Antibody replacements against a BIG2 domain-containing protein

The target was a BIG2 domain-containing protein from Acidobacteriota, or possibly one domain of it. The site combined strands and loops with the C-terminal end of the chain.

Target sequence: MNRKGLRFLGAFATLLYMLALAGCGHDQQLTSITVEPNTEDFGFPDPSLQVQLRALGHYIHPPVTKDITDQVTWATNTAAVATVSATGLLAPGGAACGDAQITATVRTNHSTADRPSTGAIITGSMTATVECP

Starting antibody Fv: VH: QVQLVQSGAEVKKPGSSVKVSCKASGGTFSKAAYSWVRQAPGQGLEYLGWIVVAYGNTKYNEKFKGRVTITADKSTSTAYMELSSLRSEDTAVYYCARIEYVKGLRSYYGEYWGQGTMVTVSS VL: DVVMTQSPLSLPVTLGQPASISCRSSQSLVTGEGNTMLYWFQQRPGQSPRRLIYKASNRDSGVPDRFSGSGSGTDFTLKISRVEAEDVGVYYCMQKRHSPATFGQGTKLEIK

The predicted pose of the binder on its target:
Amino acid sequence: MNRKGLRFLGAFATLLYMLALAGCGHDQQLTSITVEPNTEDFGFPDPSLQVQLRALGHYIHPPVTKDITDQVTWATNTAAVATVSATGLLAPGGAACGDAQITATVRTNHSTADRPSTGAIITGSMTATVECP
Amino acid sequence: QVQLVQSGAEVKKPGSSVKVSCKASGGTFSKAAYSWVRQAPGQGLEYLGWIVVAYGNTKYNEKFKGRVTITADKSTSTAYMELSSLRSEDTAVYYCARIEYVKGLRSYYGEYWGQGTMVTVSS
Amino acid sequence: DVVMTQSPLSLPVTLGQPASISCRSSQSLVTGEGNTMLYWFQQRPGQSPRRLIYKASNRDSGVPDRFSGSGSGTDFTLKISRVEAEDVGVYYCMQKRHSPATFGQGTKLEIK
């Protein structure tokens, strides 16, 4: 009876339209990023060593994982130890040993191609190591 | 098999410099790191610094930073340690050690030591 | 610099008996990846140092299984299950976690 009352008042059609828009407006949402491999130990590397990283975006509504390697911003906190290209190509930095944290970031306010969370910064990371003597 | 042969014993006057060589045979010289460690008579071990041969980068114990220089010569497969402004307390046996990645053993580094070089600083 | 403190400094042992050497660091030796950068060396009389144990607990190639390393964080132990005559010498712990690498004072193992 209450459902028929909503149809009769036209509020039911407006509610169904709003629910349909909410359903469409809840397209997949990026919730986390996993970087593969999660660690890389270069040892005392040949300077020509390179490792292609992958960034895997984990989404909800429904749960799905997508390769977003070309959609993230790659950064290193220690370029002397390890560098990363804009496409996720990891290499030894050639100037220091130790650890570097490599990050893959999506900023929701920067018009990323995927449907990012409002106002959120989503980051995944990996550790690159050049062994110290 | 890797062998490290160091230069012979030296007697030096205070204020002078010494350069100790460490010639490597076996393995690939450019894929190793070389460390230098000293031991004063009857005393323990003291770390001087290292070089990564492929990159030429070095790290020194800051106690010695102004006086120690570590180099490598790829053409002769020889690592060097030079200590300047010598003092009597620099009298020690100086060791080179080679550290190299062992293929197929994740995070394992082989370690080889030279025979040591006695440096005596006296007037 | 990270201070490495060994105990005891002199260790007389009867042949065939166990020996235990303690090493403590003034700072944690664990990396962000969970590696423990603690190493044990043996120096026999008149010889160069030889690495026995790498990364706290791993025996180096050719090291007898009577040698074992243990510990975590700042407190480490080298054990010899049955001391043999060839084990005479000075044992050093060393850390590589913090620059510069630093050694303990050494423990002189003797047969009594």

Residues are numbered sequentially along each chain, not by an antibody scheme. All structures and effects here were computed, and none was confirmed by experiment.

At the start, heavy A33, V52 and Y109 surrounded target F44, while heavy A33, Y47 and W50 and light K96 met the target's terminal P133. Heavy Y55 and N57 lay against the target loops around P45 and A95. Light E33 rested on target T39, and light K55 formed a salt bridge with target E131.

Round 1 combined heavy N57T with light E33R and was predicted to improve binding. The threonine stayed against target A95, though without the asparagine's hydrogen bond to its backbone. The arginine extended the contact from target T39 to E40 and D41, forming a salt bridge with E40. Removing a negative charge beside two acids plausibly helped, but neither replacement was tested alone. Both were carried forward.

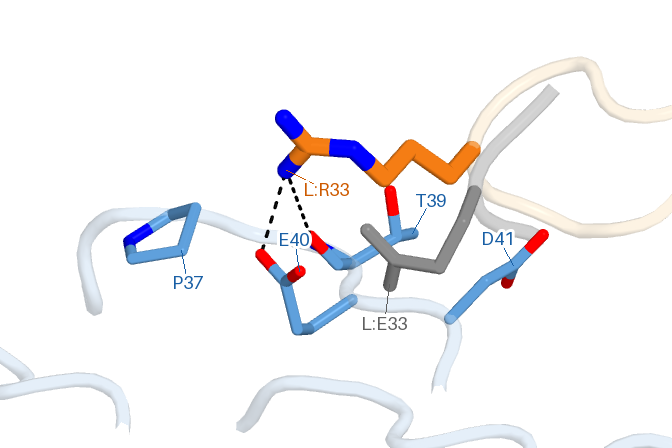
Light E33R near target P37, T39, E40 and D41, with the old side chain gray, the new one orange and target residues blue. In every panel, a dashed line is a polar contact in that particular model; the text follows the consensus of the predictions, so the two can differ.

In round 2, heavy A32F, heavy Y101G and light G32R were disfavored by the calculation and dropped. The two heavy positions, previously without a steady contact, only grazed target F44. The pose shifted, and light R32 paired with target D99 while light R97 lost its own bridge to that aspartate. Heavy Y109 also left target G43. These losses may have outweighed new contacts made by light R33 and heavy A54.

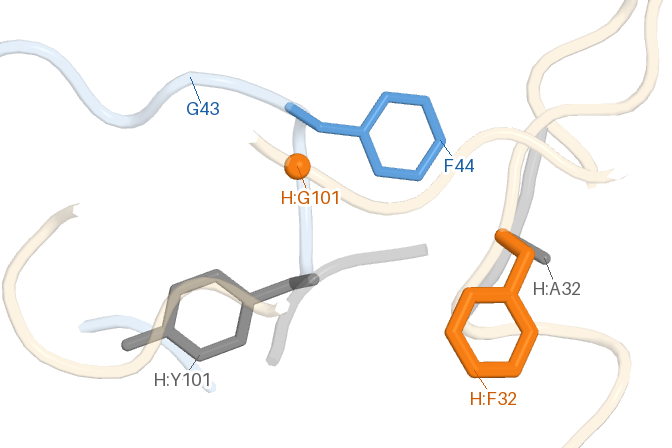
Heavy Y101G and A32F with target G43 and F44.

Heavy T57L and light K55R followed in round 3, and the modelled interaction got weaker. The leucine reached target A96 as well as A95, and the arginine bridged to target D41 as well as E131. These added contacts did not explain the result, and neither replacement was kept.

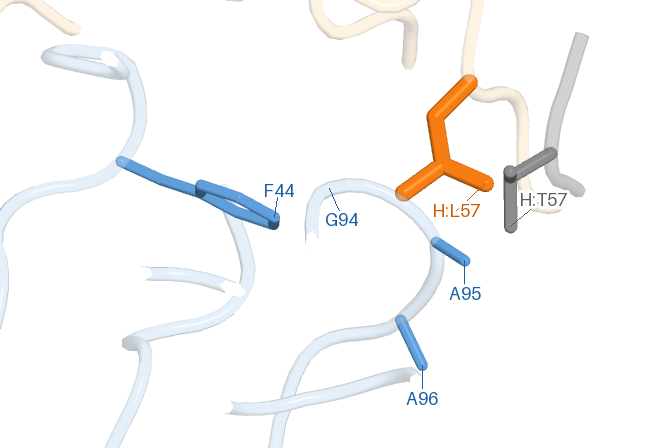
Heavy T57L beside target F44, G94, A95 and A96.

Round 4 tried heavy A33M, heavy Y55S and light R97H, a set predicted to be deleterious and discarded. In the best design so far, heavy A33 touched target P133, light R97 paired with target D99, and heavy Y55 had no stable partner. The variant could not be placed reliably, so crowding by methionine and loss of the salt bridge remained conjectures.

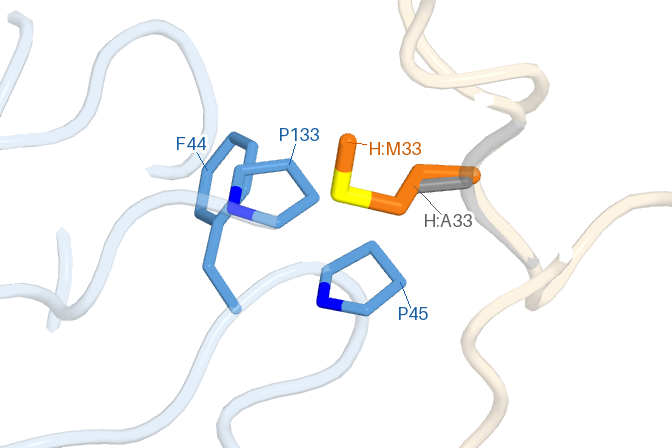
Heavy A33M, superimposed on the earlier pose, with target F44, P45 and P133.

In round 5, light R33S alone was predicted to be beneficial. The salt bridge to target E40 gave way to a hydrogen bond with its backbone. The serine also lay against target D41 and bonded to target T129 through both side chain and backbone. Light G32 gained a backbone bond to target D99, and heavy A54 and Y55 settled on target P47 and P45, although heavy Y109 lost a bond to target G43. A small hydroxyl side chain apparently seated this light loop on the strands better than a long cation did. The serine was retained.

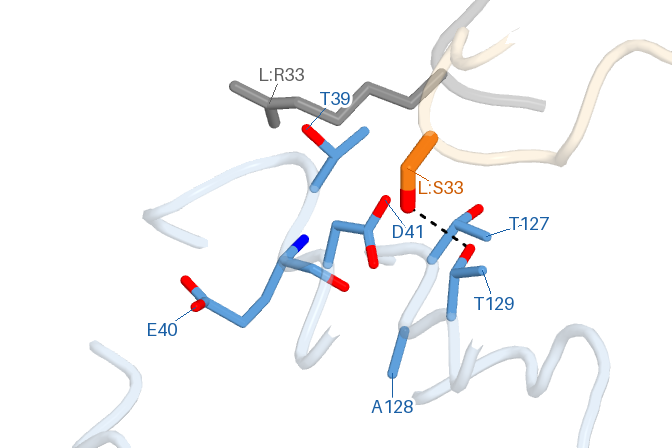
Light R33S among target T39, E40, D41, T127, A128 and T129.

Light G32E, the only replacement in round 6, was predicted to impair binding. Where glycine had bonded to target D99 through its backbone, glutamate pressed on target D99 and T127, bringing two acids together. Light S33 lost two of its bonding partners' holds, the bond to the target E40 backbone and its own backbone bond to target T129, and light N35 lost its bond to target E131. Repulsion and added bulk probably unsettled the loop, and the glycine stayed.

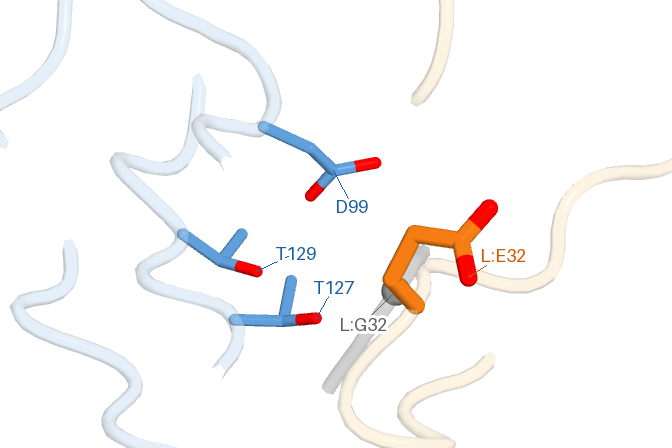
Light G32E with target D99, T127 and T129.

With heavy W50R, I99M and Y109V in round 7, the modelled interaction became far weaker. The tryptophan had covered target C97 and P133, the isoleucine P133, and the tyrosine F44. No dependable pose emerged. Disrupted hydrophobic packing was a reasonable inference, though no single replacement could be blamed, and all were rejected.

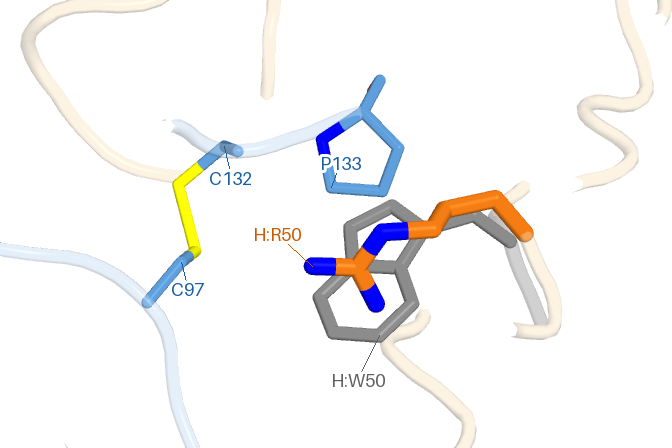
Heavy W50R, superimposed on the earlier pose, with target C97, C132 and P133.

Round 8 tested light N35H, which was predicted to be neutral. Histidine preserved the asparagine's hydrogen bonds to target D41 and E131 and added some packing against D41. Either donor seemed to suit these carboxylates, and the best design so far kept asparagine.

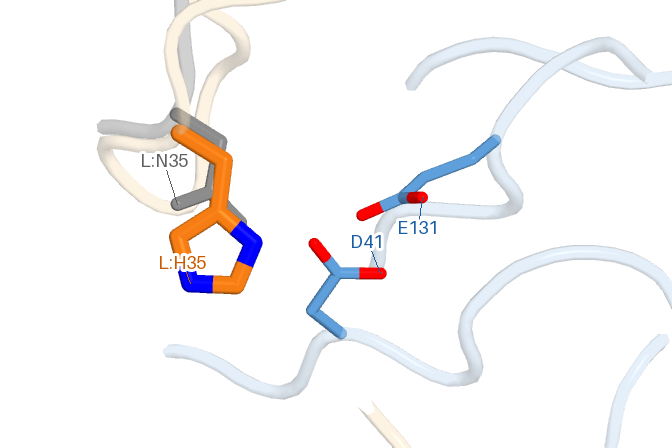
Light N35H with target D41 and E131.

Heavy A32P, heavy Y101N and light S99E came in round 9, and the calculation favored them. Proline skimmed target F44 much as alanine had, and asparagine maintained the tyrosine's contact with that ring. Light E99 reached target C97 and C132, where serine had made no lasting contact. Elsewhere, heavy K31 gained a salt bridge to target D46, and heavy Y55 also met that aspartate. Proline may have helped position the neighboring lysine, but the contributions could not be separated. All three entered the best design so far.

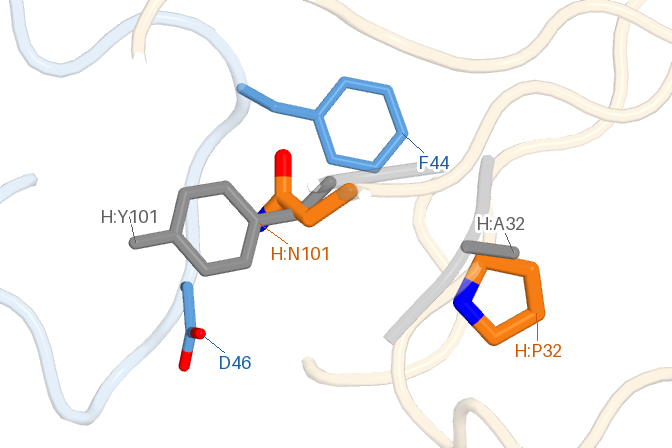
Heavy Y101N and A32P near target F44 and D46.

Round 10 restored two starting residues through heavy N101Y and light S33E, and was predicted to be strongly deleterious. Heavy position 101 touched target F44 either way. The glutamate, however, lost the serine's hydrogen bonds to target E40 and T129 and lay against target T39 and the like-charged D41. That looked the likelier cause, although it was not isolated. The pair was dropped.

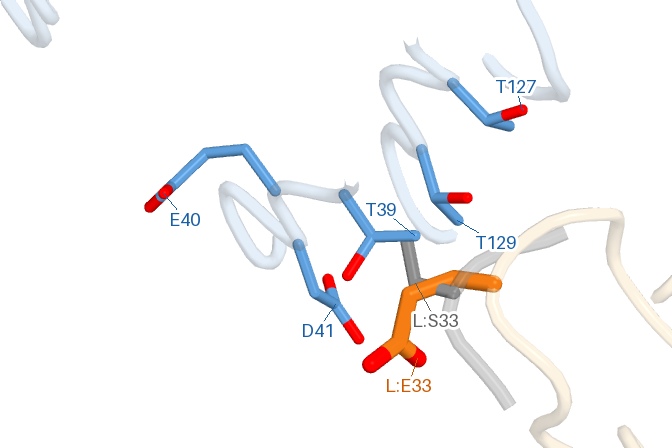
Light S33E with target T39, E40, D41, T127 and T129.

In round 11, heavy N101T with light G32V and S33A weakened the modelled interaction and was set aside. Threonine still contacted target F44. Valine exchanged the glycine's backbone bond to target D99 for packing on target T127, while alanine touched target D41 but made none of the serine's hydrogen bonds. This suggested that nonpolar contact was a poor substitute for the loop's polar network.

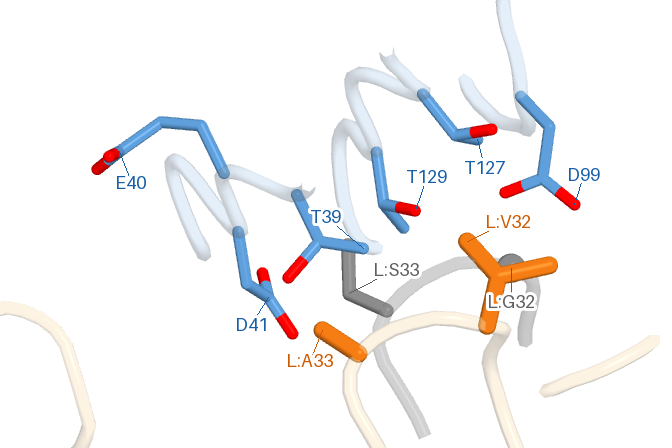
Light S33A and G32V with target T39, E40, D41, D99, T127 and T129.

Round 12 brought heavy Y109I with light T31M and R97W, together predicted to impair binding. Isoleucine remained on target G43 and F44 but lacked the tyrosine's bond to the F44 backbone. Methionine extended from target T129 to E131, and tryptophan replaced the salt bridge to target D99 with packing on G98 and D99. Heavy Y55 traded target D46 for a bond to the P92 backbone, and light S33 withdrew from target E40 and D41. The extra packing apparently did not repay the polar losses, and nothing was kept.

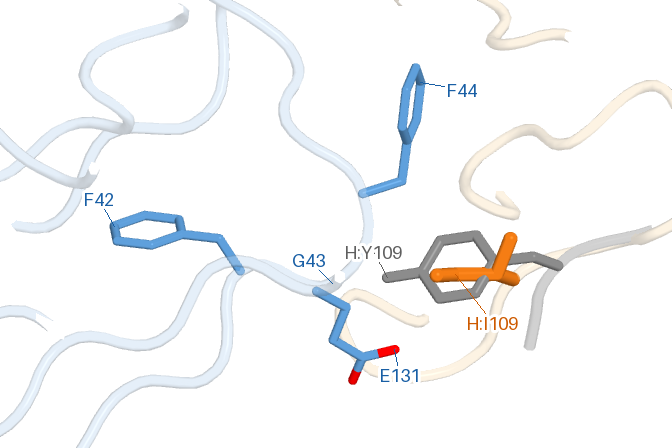
Heavy Y109I beside target F42, G43, F44 and E131.

For heavy A54F, heavy Y109M and light R97Y in round 13, the predicted effect was neutral. Phenylalanine lost the alanine's contact with target P47. Methionine covered target G43, F44 and E131 without the backbone bond, and the new tyrosine hydrogen-bonded to target D99 in place of the salt bridge. Light S33 again left target E40 and D41, but heavy R106 bonded to target G43, heavy V52 met target F44, and light K55 paired with target D41. Gains and losses seemed to cancel, and the best design so far stood.

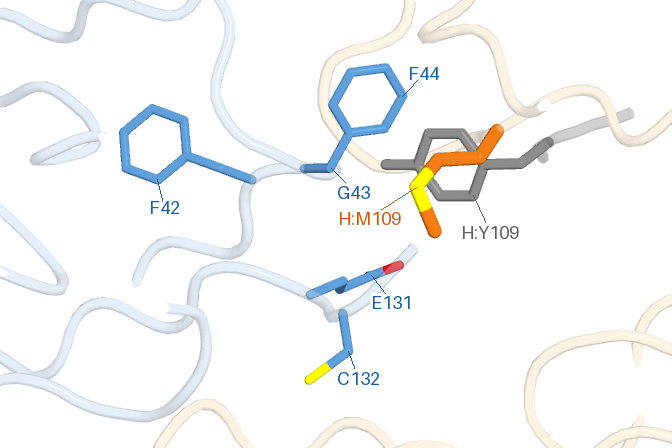
Heavy Y109M beside target F42, G43, F44, E131 and C132.

Heavy A33G with light S33P and K55E, in round 14, was strongly disfavored by the calculation. Glycine gave up the alanine's packing on target P133 and scarcely reached F44. Proline, lacking both a hydroxyl and a backbone NH, lay on target T39, D41 and T129 without the serine's hydrogen bonds. Light E55 faced target E131 with a like charge where there had been a salt bridge. Any of these could have contributed, and none was retained.

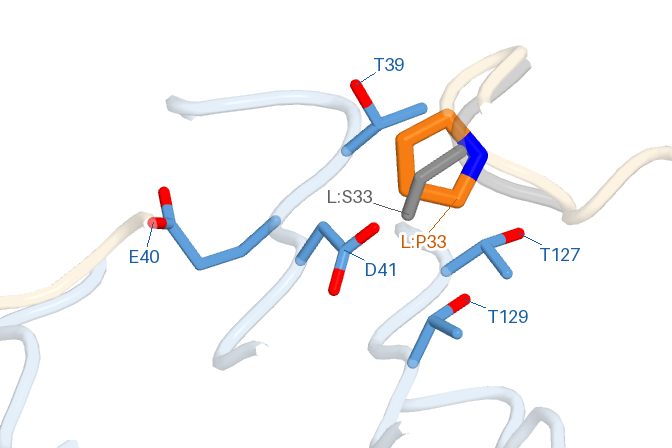
Light S33P with target T39, E40, D41, T127 and T129.

Round 15 paired heavy Y55S with light K55S and was predicted to be deleterious. The tyrosine had spanned target P45, D46, P47 and G94, whereas serine only brushed the two prolines. Light S55 made no steady contact in place of the bridge to target E131. Heavy K31 and A54 also lost target D46 and P47, respectively. Both serines were probably too short for these partners, and they were not adopted.

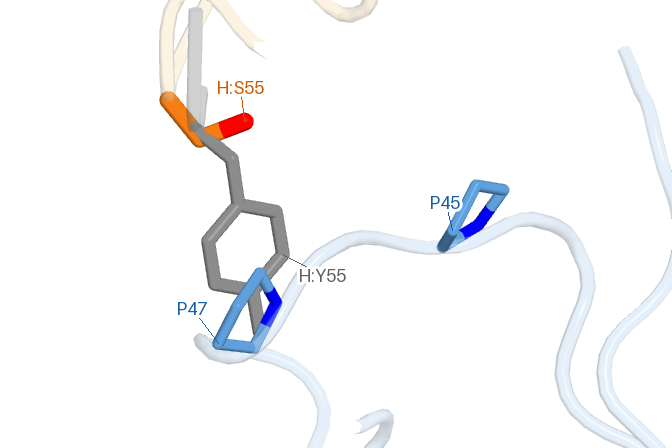
Heavy Y55S with target P45 and P47.

The best design overall was therefore the one from round 9, carrying heavy A32P, N57T and Y101N and light E33S and S99E relative to the start. Its predicted binding was far better than the starting antibody's, with moderate confidence in the modelled interface.

Final design: VH: QVQLVQSGAEVKKPGSSVKVSCKASGGTFSKPAYSWVRQAPGQGLEYLGWIVVAYGTTKYNEKFKGRVTITADKSTSTAYMELSSLRSEDTAVYYCARIENVKGLRSYYGEYWGQGTMVTVSS VL: DVVMTQSPLSLPVTLGQPASISCRSSQSLVTGSGNTMLYWFQQRPGQSPRRLIYKASNRDSGVPDRFSGSGSGTDFTLKISRVEAEDVGVYYCMQKRHEPATFGQGTKLEIK

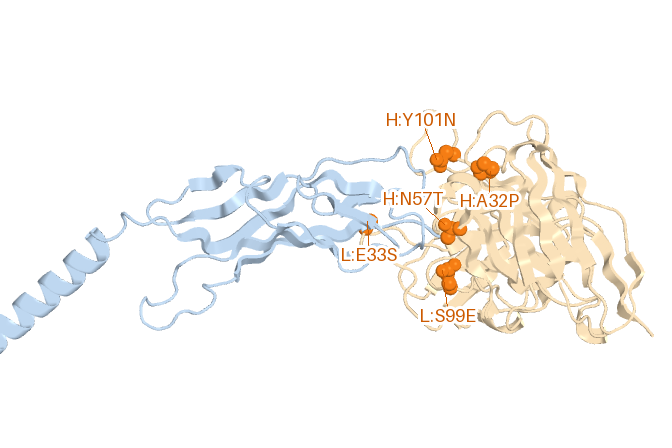
The whole final complex, with the target pale blue, the antibody pale orange and side chains that differ from the start as orange spheres.

Taken together, the predictions favored a hydrophobic center with a polar rim matched to the target's acids. Heavy A33, W50, I99 and Y109 enclosed target F44 and P133, and aromatic heavy Y55 covered the target's P45 to P47 loop, though methionine at heavy 109 was tolerated in one combination. Around them, positive heavy K31 and R106 and light K55 and R97 met target D46, E40, E131 and D99, respectively. These preferences rested on contacts and grouped replacements. The clearest single-replacement evidence favored serine at light 33 and glycine at light 32, and allowed either asparagine or histidine as the donor at light 35. The calculation disfavored designs that put acids at light 32, 33 or 55, stripped the light loop of hydrogen bonds, or removed the aromatic side chains at heavy 50 or 55.